# Designing a helical minibinder against a TfoX family protein

The site on this TfoX family protein from Neisseriales mixes aromatic and methionine side chains with charged ones across strands and loops. The chemical problem is to cover the greasy surface while accommodating the charges around it, using a 63-residue helical binder. All structures and outcomes here come from computational models, and none is measured.

Target sequence: MSRDNGFKEYILNDVLVHLGNIRARAMFSGYGIYWHDAFVALIAEGELYAKANADLKVKYSALGCHPFSYAKSDGKITEMNYMSVDEASLEDPRMIKARFEEALDVALQAPKKPSRKINKKPKLK

Starting binder: PSEAEKRNHLRLALIAFNREAARRGISLEEFKRRNSELVRRLGEAYRRGDLEALMDIGNEAVQ

Backbone model:
């Protein structure tokens, strides 16, 4: 499957054109999007997904958006912390900027968690 | 890079591994067994915080 080059060009050259400091990078079968050098969004399967914490996932689910998810080989569905971007936001420069500002805030905030020492190395399955 | 950004990029690479395993009709465990060098390199890139390498390894898996 080829990358979504046409959709990527639409996102970068039309949807995000007024945002400075946007960079895209190839990411398996899609693209990762950096804003102000932070990874804030991704393009996969013809859709744009913006980084979202738990509160934003609730907000955007209520608006009809869906999470970026994939099926593991055991059939289990895993949700990522990214939510699809609605068509109205893609067509409105003020809405898309606000959406990306939310994603940037998520990307730049370190989570406050009690003791993080339980998992000292990544788990590769 | 922050720990959050390291984990983000590691997860994206693991999604690439899982999607490629699914495309080949094998389990993720089998994919990791067949591609142990990629798995070792992924862990090393994560430990040194090399976000570019994490992305590259994920991309390499789907080649």
């Amino acid at each position: 499957m080829s990358r979504d080059n046409g959709f990527k060009e639409y996102i970068l050259n039309d949807v995000l054109v007024h945002l400075g400091n946007i960079r895209a990078r190839a990411m398996f079968s899609g693209y990762g999007i950096y804003w102000h050098d932070a990874f804030v969004a991704l393009i996969a399967e013809g859709e744009l997904y913006a980084k979202a914490n738990a509160d934003l996932k609730v907000k955007y689910s209520a608006l009809g958006c869906h999470p970026f998810s994939y099926a593991k080989s055991d059939g289990k569905i895993t949700e990522m912390n990214y939510m699809s971007v609605d068509e109205a936001s893609l067509e409105d420069p003020r809405m898309i900027k606000a959406r990306f500002e939310e994603a940037l805030d998520v990307a730049l905030q370190a989570p406050k968690k009690p003791s993080r020492k339980i998992n000292k190395k990544p788990k590769l399955k | 890079p922050s720990e959050a950004e390291k984990r983000n990029h590691l997860r994206l690479a693991l999604i690439a591994f899982n999607r490629e395993a699914a495309r080949r009709g094998i389990s993720l465990e089998e994919f990791k067994r067949r591609n142990s060098e990629l798995v070792r390199r992924l862990g090393e890139a994560y430990r040194r915080g090399d976000l570019e390498a994490l992305m590259d390894i994920g991309n390499e898996a789907v080649q």

## 1. N to E at position 18

Binder N18, in helix 1, rests against target Y70 and K72 and hydrogen bonds to the backbone of A71 and S73. Judged against the running best, still the starting design, E confers no appreciable change in predicted binding. It keeps K72 and concentrates its hydrogen bonds on S73, apparently an even trade. N stays.

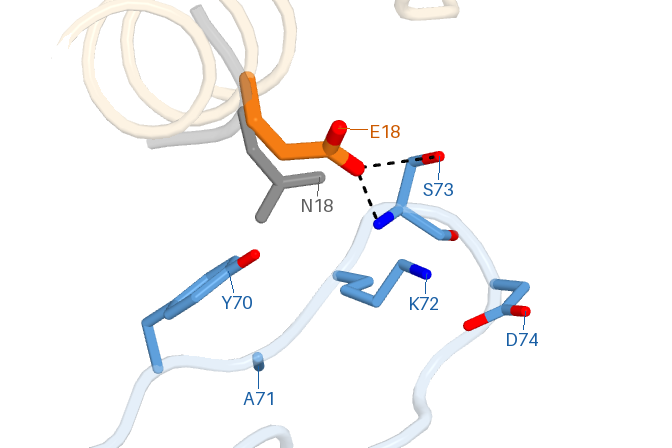
N to E at position 18 beside target Y70, A71, K72 and S73, with the old side chain gray, the new one orange and target residues blue. In every panel, a dashed line is a polar contact in that particular model; some don't hold up in repeat predictions, and the text doesn't count them.

## 2. N to D at position 8

Binder N8, also in helix 1, hydrogen bonds to target Y82. If D replaces it, binding is predicted to improve. D keeps that bond, packs against target M80 and Y82, and forms a salt bridge with K51. Adding a complementary charge without changing length likely explains the gain. This candidate becomes the running best.

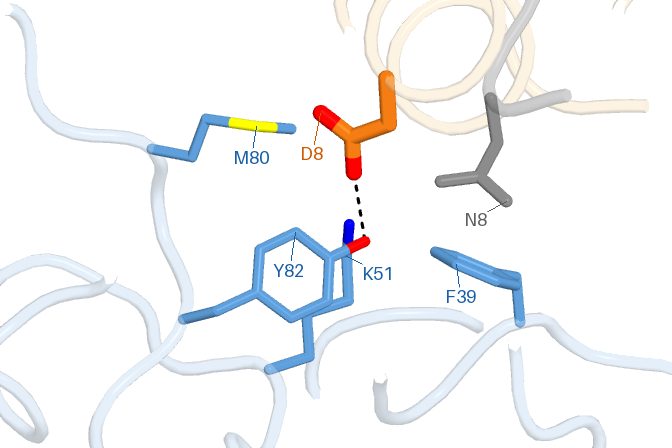
N to D at position 8, with target K51, M80 and Y82.

## 3. M to L at position 55

Binder M55, in helix 4, lies against target R25 and M27. For the L variant, the modelled interface binds better. L retains both neighbors and reaches target F39, while the pose shifts and binder E5 pairs with target K51. A compact, branched side chain may seat better here than flexible M, although the shift obscures the cause. L55 is carried forward.

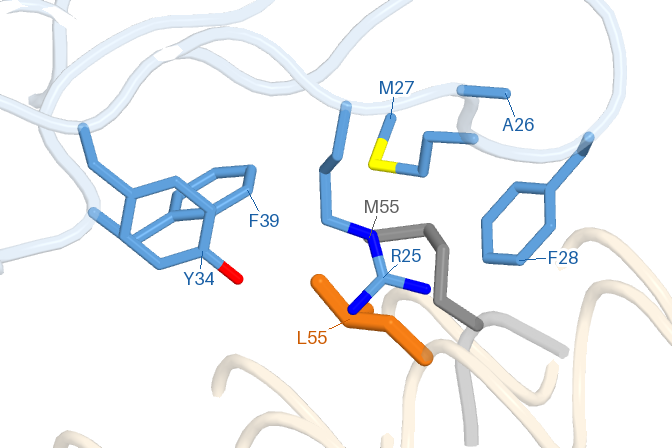
M to L at position 55, with target R25, M27 and F39.

## 4. R to Q at position 11

Binder R11, in helix 1, leans on target M80. The predicted binding outlook for Q is strongly negative. Q still touches M80, and the binder even gains some packing elsewhere, so the contacts do not explain the drop. R stays.

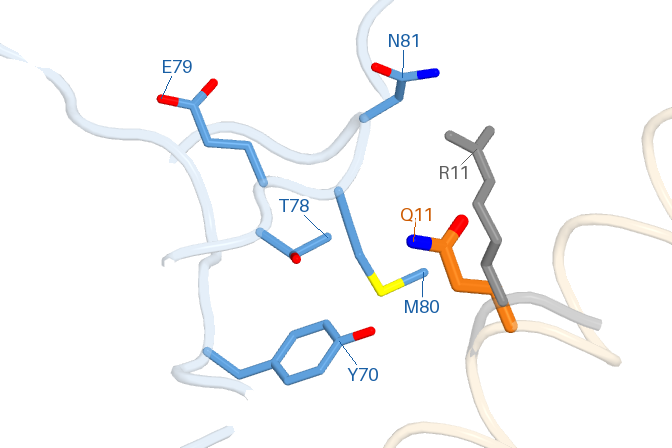
R to Q at position 11, with target Y70, E79 and M80.

## 5. A to E at position 13

Binder A13, in helix 1, only grazes F28 in a target loop. With E in its place, binding is expected to fall far below the running best. The model finds no reliable placement for the binder. A plausible cause is the cost of stripping water from a carboxylate beside an aromatic ring. The substitution is dropped.

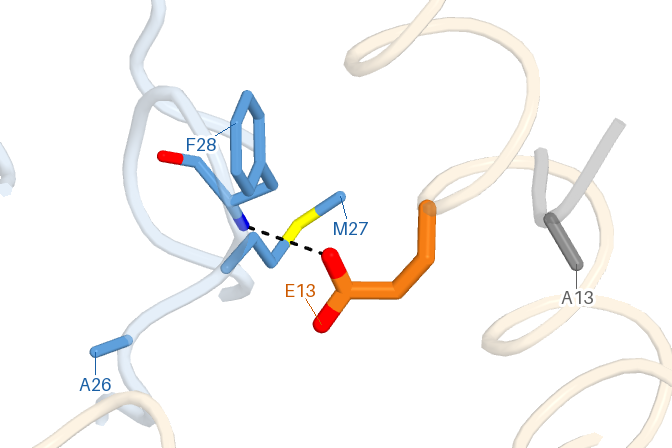
A to E at position 13, with target M27 and F28.

## 6. A to L at position 13

The next candidate puts L in place of the same binder A13, at the fringe of target F28. Judged against the running best, it confers improved predicted binding. L packs against the ring, probably covering nonpolar surface that A is too short to reach. The pose shifts, restoring a hydrogen bond from binder H9 to target Y34 but breaking the salt bridge from binder E5 to target K51. L13 joins D8 and L55 in the running best.

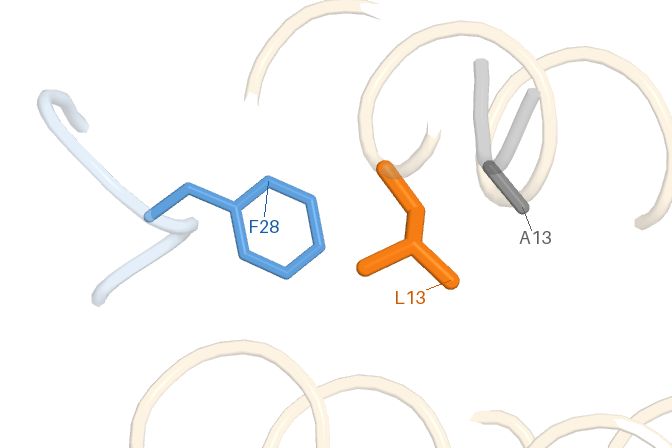
A to L at position 13, with target F28.

## 7. N to E at position 18

In the current pose, binder N18 makes only glancing contact with target A71. If E is introduced now, binding is predicted to be essentially untouched. E hydrogen bonds to the side chain and backbone of target S73, but such bonds at the rim may do little more than replace bonds to water. N stays.

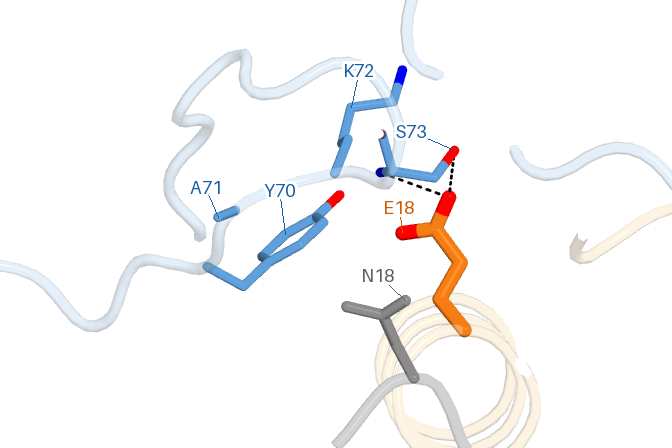
N to E at position 18, with target A71 and S73.

## 8. L to V at position 13

Binder L13 sits against target F28. For the V variant, the modelled interface binds worse. V still meets F28, but binder E5, D8 and H9 lose contacts with target F39, M80 and Y34, respectively. These are the contacts that arrived with L, suggesting that its longer reach helps set the pose of helix 1. L stays.

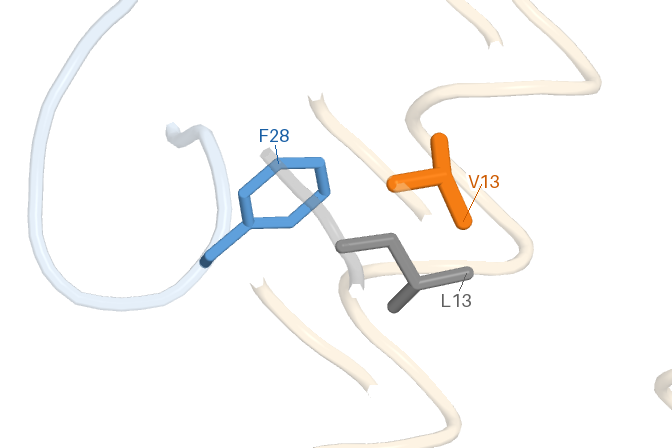
L to V at position 13, with target F28.

## 9. R to Q at position 11

Binder R11 now hydrogen bonds to target Y70 and the backbone of E79, besides touching M80. The predicted outlook for Q on this background is neutral. Only the M80 contact survives, so the hydrogen bonds seem dispensable. The contrast with candidate 4 suggests that a substitution's effect depends on the surrounding design. R is kept.

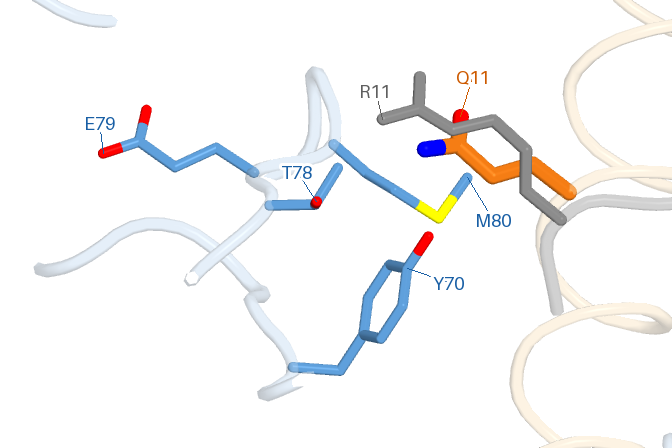
R to Q at position 11, with target Y70, E79 and M80.

## 10. D to E at position 8

Binder D8 pairs with target K51, packs against M80 and Y82, and hydrogen bonds to Y82. Once it is lengthened to E, binding is expected to decrease sharply. E holds on to Y82 and touches F39, but loses K51 and M80. The charge is unchanged, so the extra methylene probably puts the carboxylate out of register with the lysine. D stays.

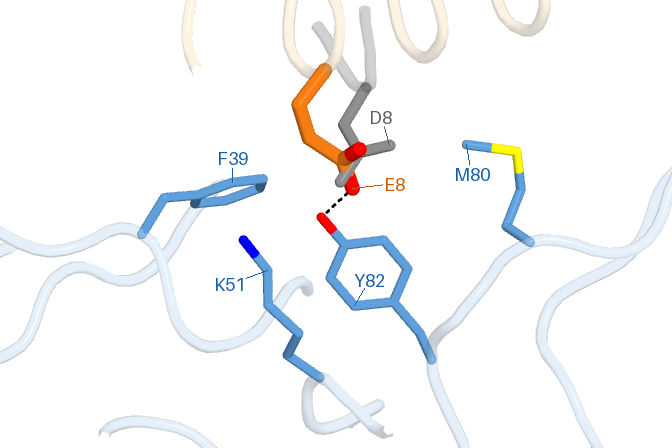
D to E at position 8, with target F39, K51, M80 and Y82.

## 11. L to V at position 55

Binder L55 now contacts target R25, M27 and F28. Judged against the running best, V confers no clear change in predicted binding. It gives up F28 but keeps R25 and M27, which suggests that a smaller aliphatic group covers the essential surface. L is retained.

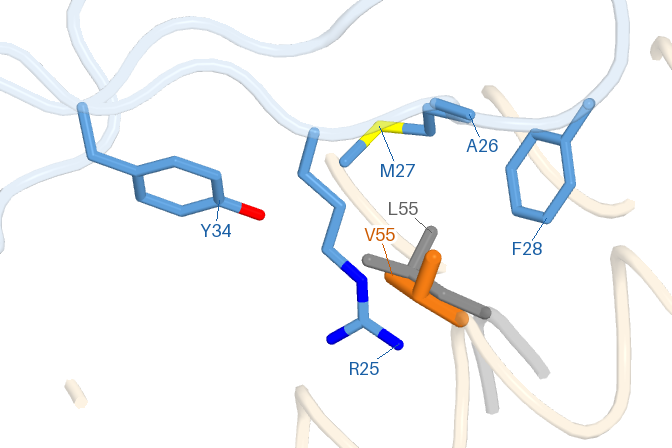
L to V at position 55, with target R25, M27 and F28.

## 12. N to E at position 59

Binder N59, in helix 4, hydrogen bonds to the backbone of target A26 and F28 and also packs against F28. If E takes over, predicted binding is about the same. E loses the A26 bond, keeps its F28 contacts and forms a salt bridge with target R3. The gain and loss may cancel, and N stays.

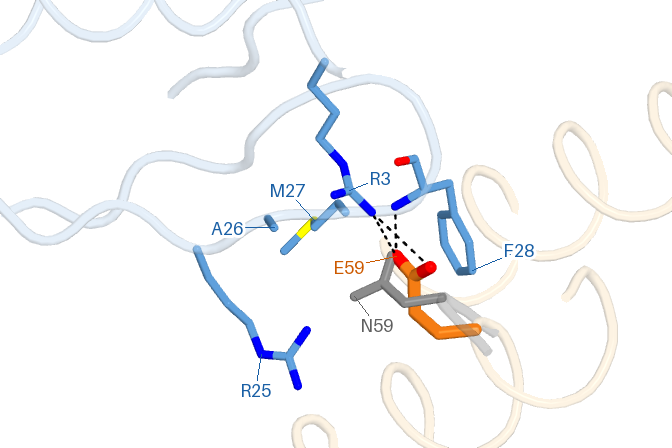
N to E at position 59, with target R3, A26 and F28.

## 13. R to K at position 11

Binder R11 spans target Y70, E79 and M80. For the K variant, the modelled interface binds no differently. K preserves the charge and the M80 contact but neither hydrogen bond, again implying that those bonds add little in this pose. The running best is unchanged.

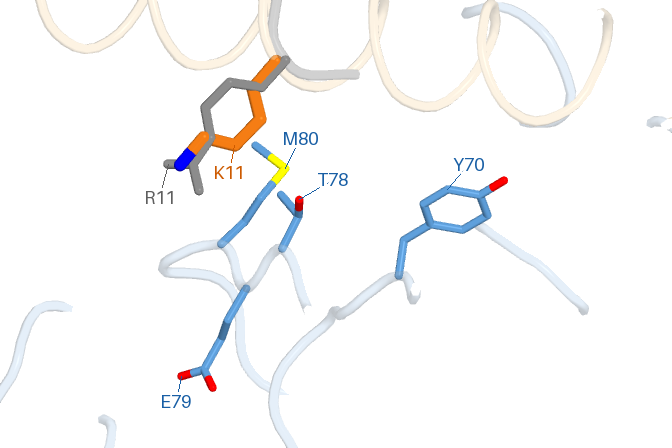
R to K at position 11, with target Y70, E79 and M80.

## 14. L to F at position 55

Binder L55 nestles among target R25, M27 and F28. The predicted outlook for F is markedly negative. The ring touches M27, F28 and F39 but leaves R25, while binder E5, D8 and H9 all lose packing. Its rigid bulk likely disturbs how helix 1 seats, so reaching F39 is not enough by itself. L stays.

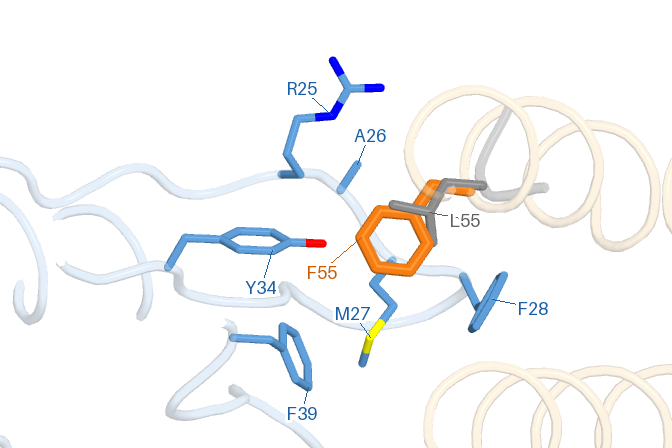
L to F at position 55, with target R25, M27, F28 and F39.

## 15. I to A at position 15

Binder I15, in helix 1, rests on target Y70. Once it is trimmed to A, binding is expected to decrease. A still touches Y70 and gains M80, but binder D8 loses its hydrogen bond to target Y82 and its packing on M80. The larger I may act as a spacer that keeps the helix aligned, and it is retained.

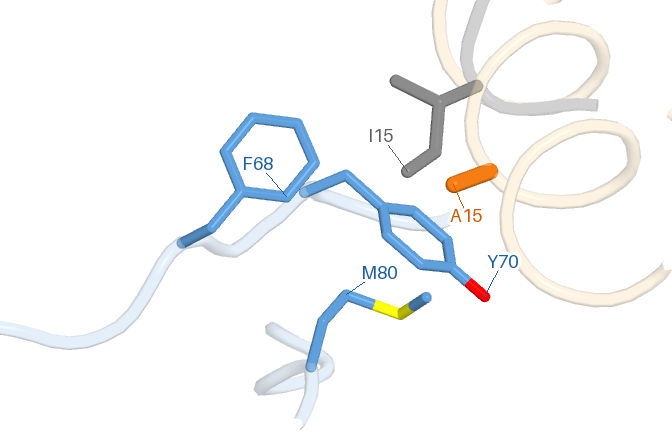
I to A at position 15, with target Y70 and M80.

## 16. L to R at position 13

Binder L13 covers part of target F28. Judged against the running best, R confers greatly diminished predicted binding. No dependable docking arrangement emerges. Since E has the same effect, this spot appears to disfavor charge of either sign. L stays.

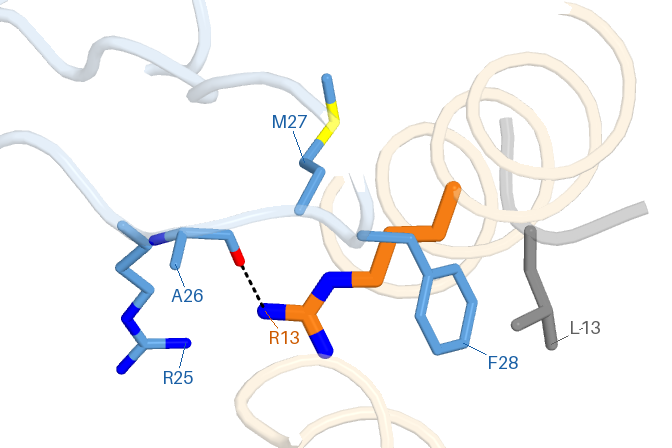
L to R at position 13, with target M27 and F28.

## 17. R to M at position 11

Binder R11 lies along target M80 and hydrogen bonds to Y70 and the E79 backbone. If M is substituted, binding is predicted to stay level. M packs against target T78 and M80 without those bonds. Contact with M80, shared by Q and K, may be all this background needs. R is kept.

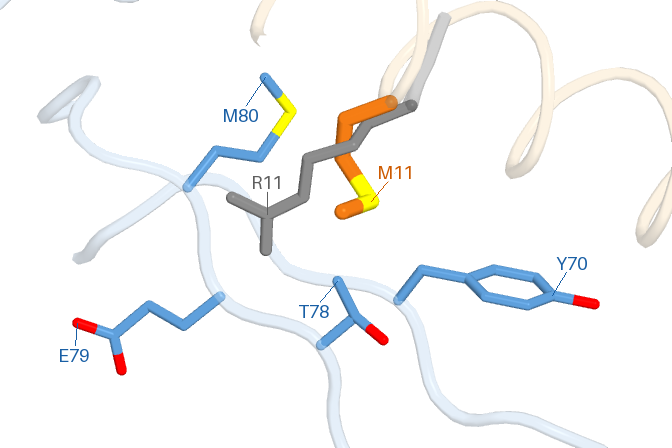
R to M at position 11, with target Y70, T78, E79 and M80.

## 18. L to N at position 12

Binder L12, in helix 1, is surrounded by target F28, F39, L42, F68 and M80. For the N variant, the modelled interface binds far worse, and the binder cannot be placed with confidence. An amide of similar size would probably lack hydrogen-bond partners in this nonpolar pocket. L stays.

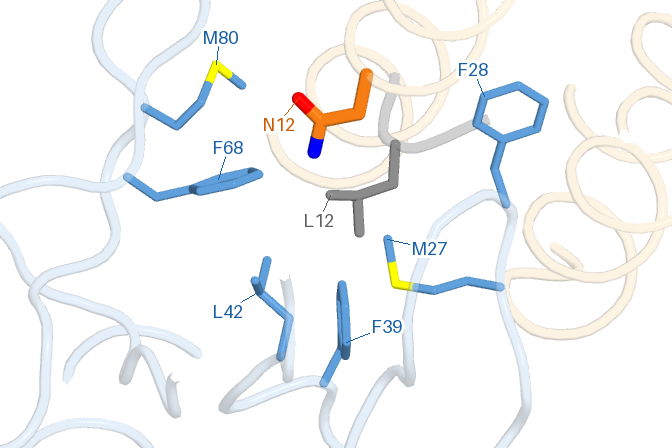
L to N at position 12, with target F28, F39, L42, F68 and M80.

## The final design and what the target favors

The best design overall is candidate 6, which carries N to D at position 8, A to L at position 13 and M to L at position 55. It has a confidently modelled interface and is predicted to bind far better than the start.

Final binder: PSEAEKRDHLRLLLIAFNREAARRGISLEEFKRRNSELVRRLGEAYRRGDLEALLDIGNEAVQ

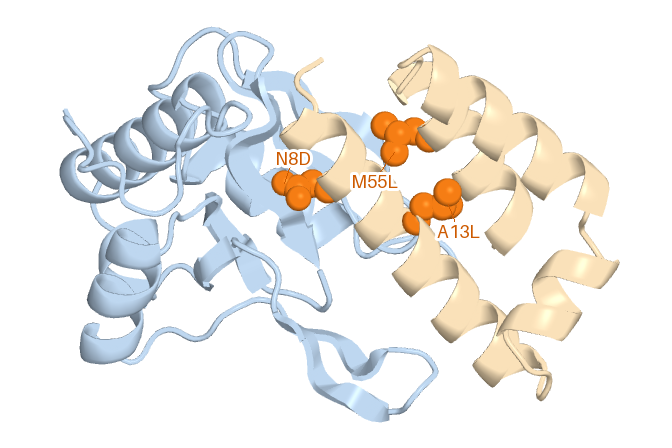
The final complex, with the target pale blue, the binder pale orange and the substituted side chains as orange spheres.

The predictions favor a nonpolar center on helix 1, with binder L12 in the target's aromatic pocket, L13 against target F28 and I15 against target Y70. Beside it, position 8 does best with the short acid D, which meets target K51 and Y82. On helix 4, position 55 suits a compact aliphatic residue, L or V, against target R25 and M27.

Binder positions 18 and 59 accept E without predicted gain, and position 11 accepts Q, K or M once L13 is present. The salt bridges from binder R19 to target E45, and from binder E52 and D56 to target R25, appear in both the starting and final models but are untested.

The predictions argue against a polar residue at position 12, charge at 13, smaller side chains at 13 or 15, a longer acid at 8 and an aromatic ring at 55.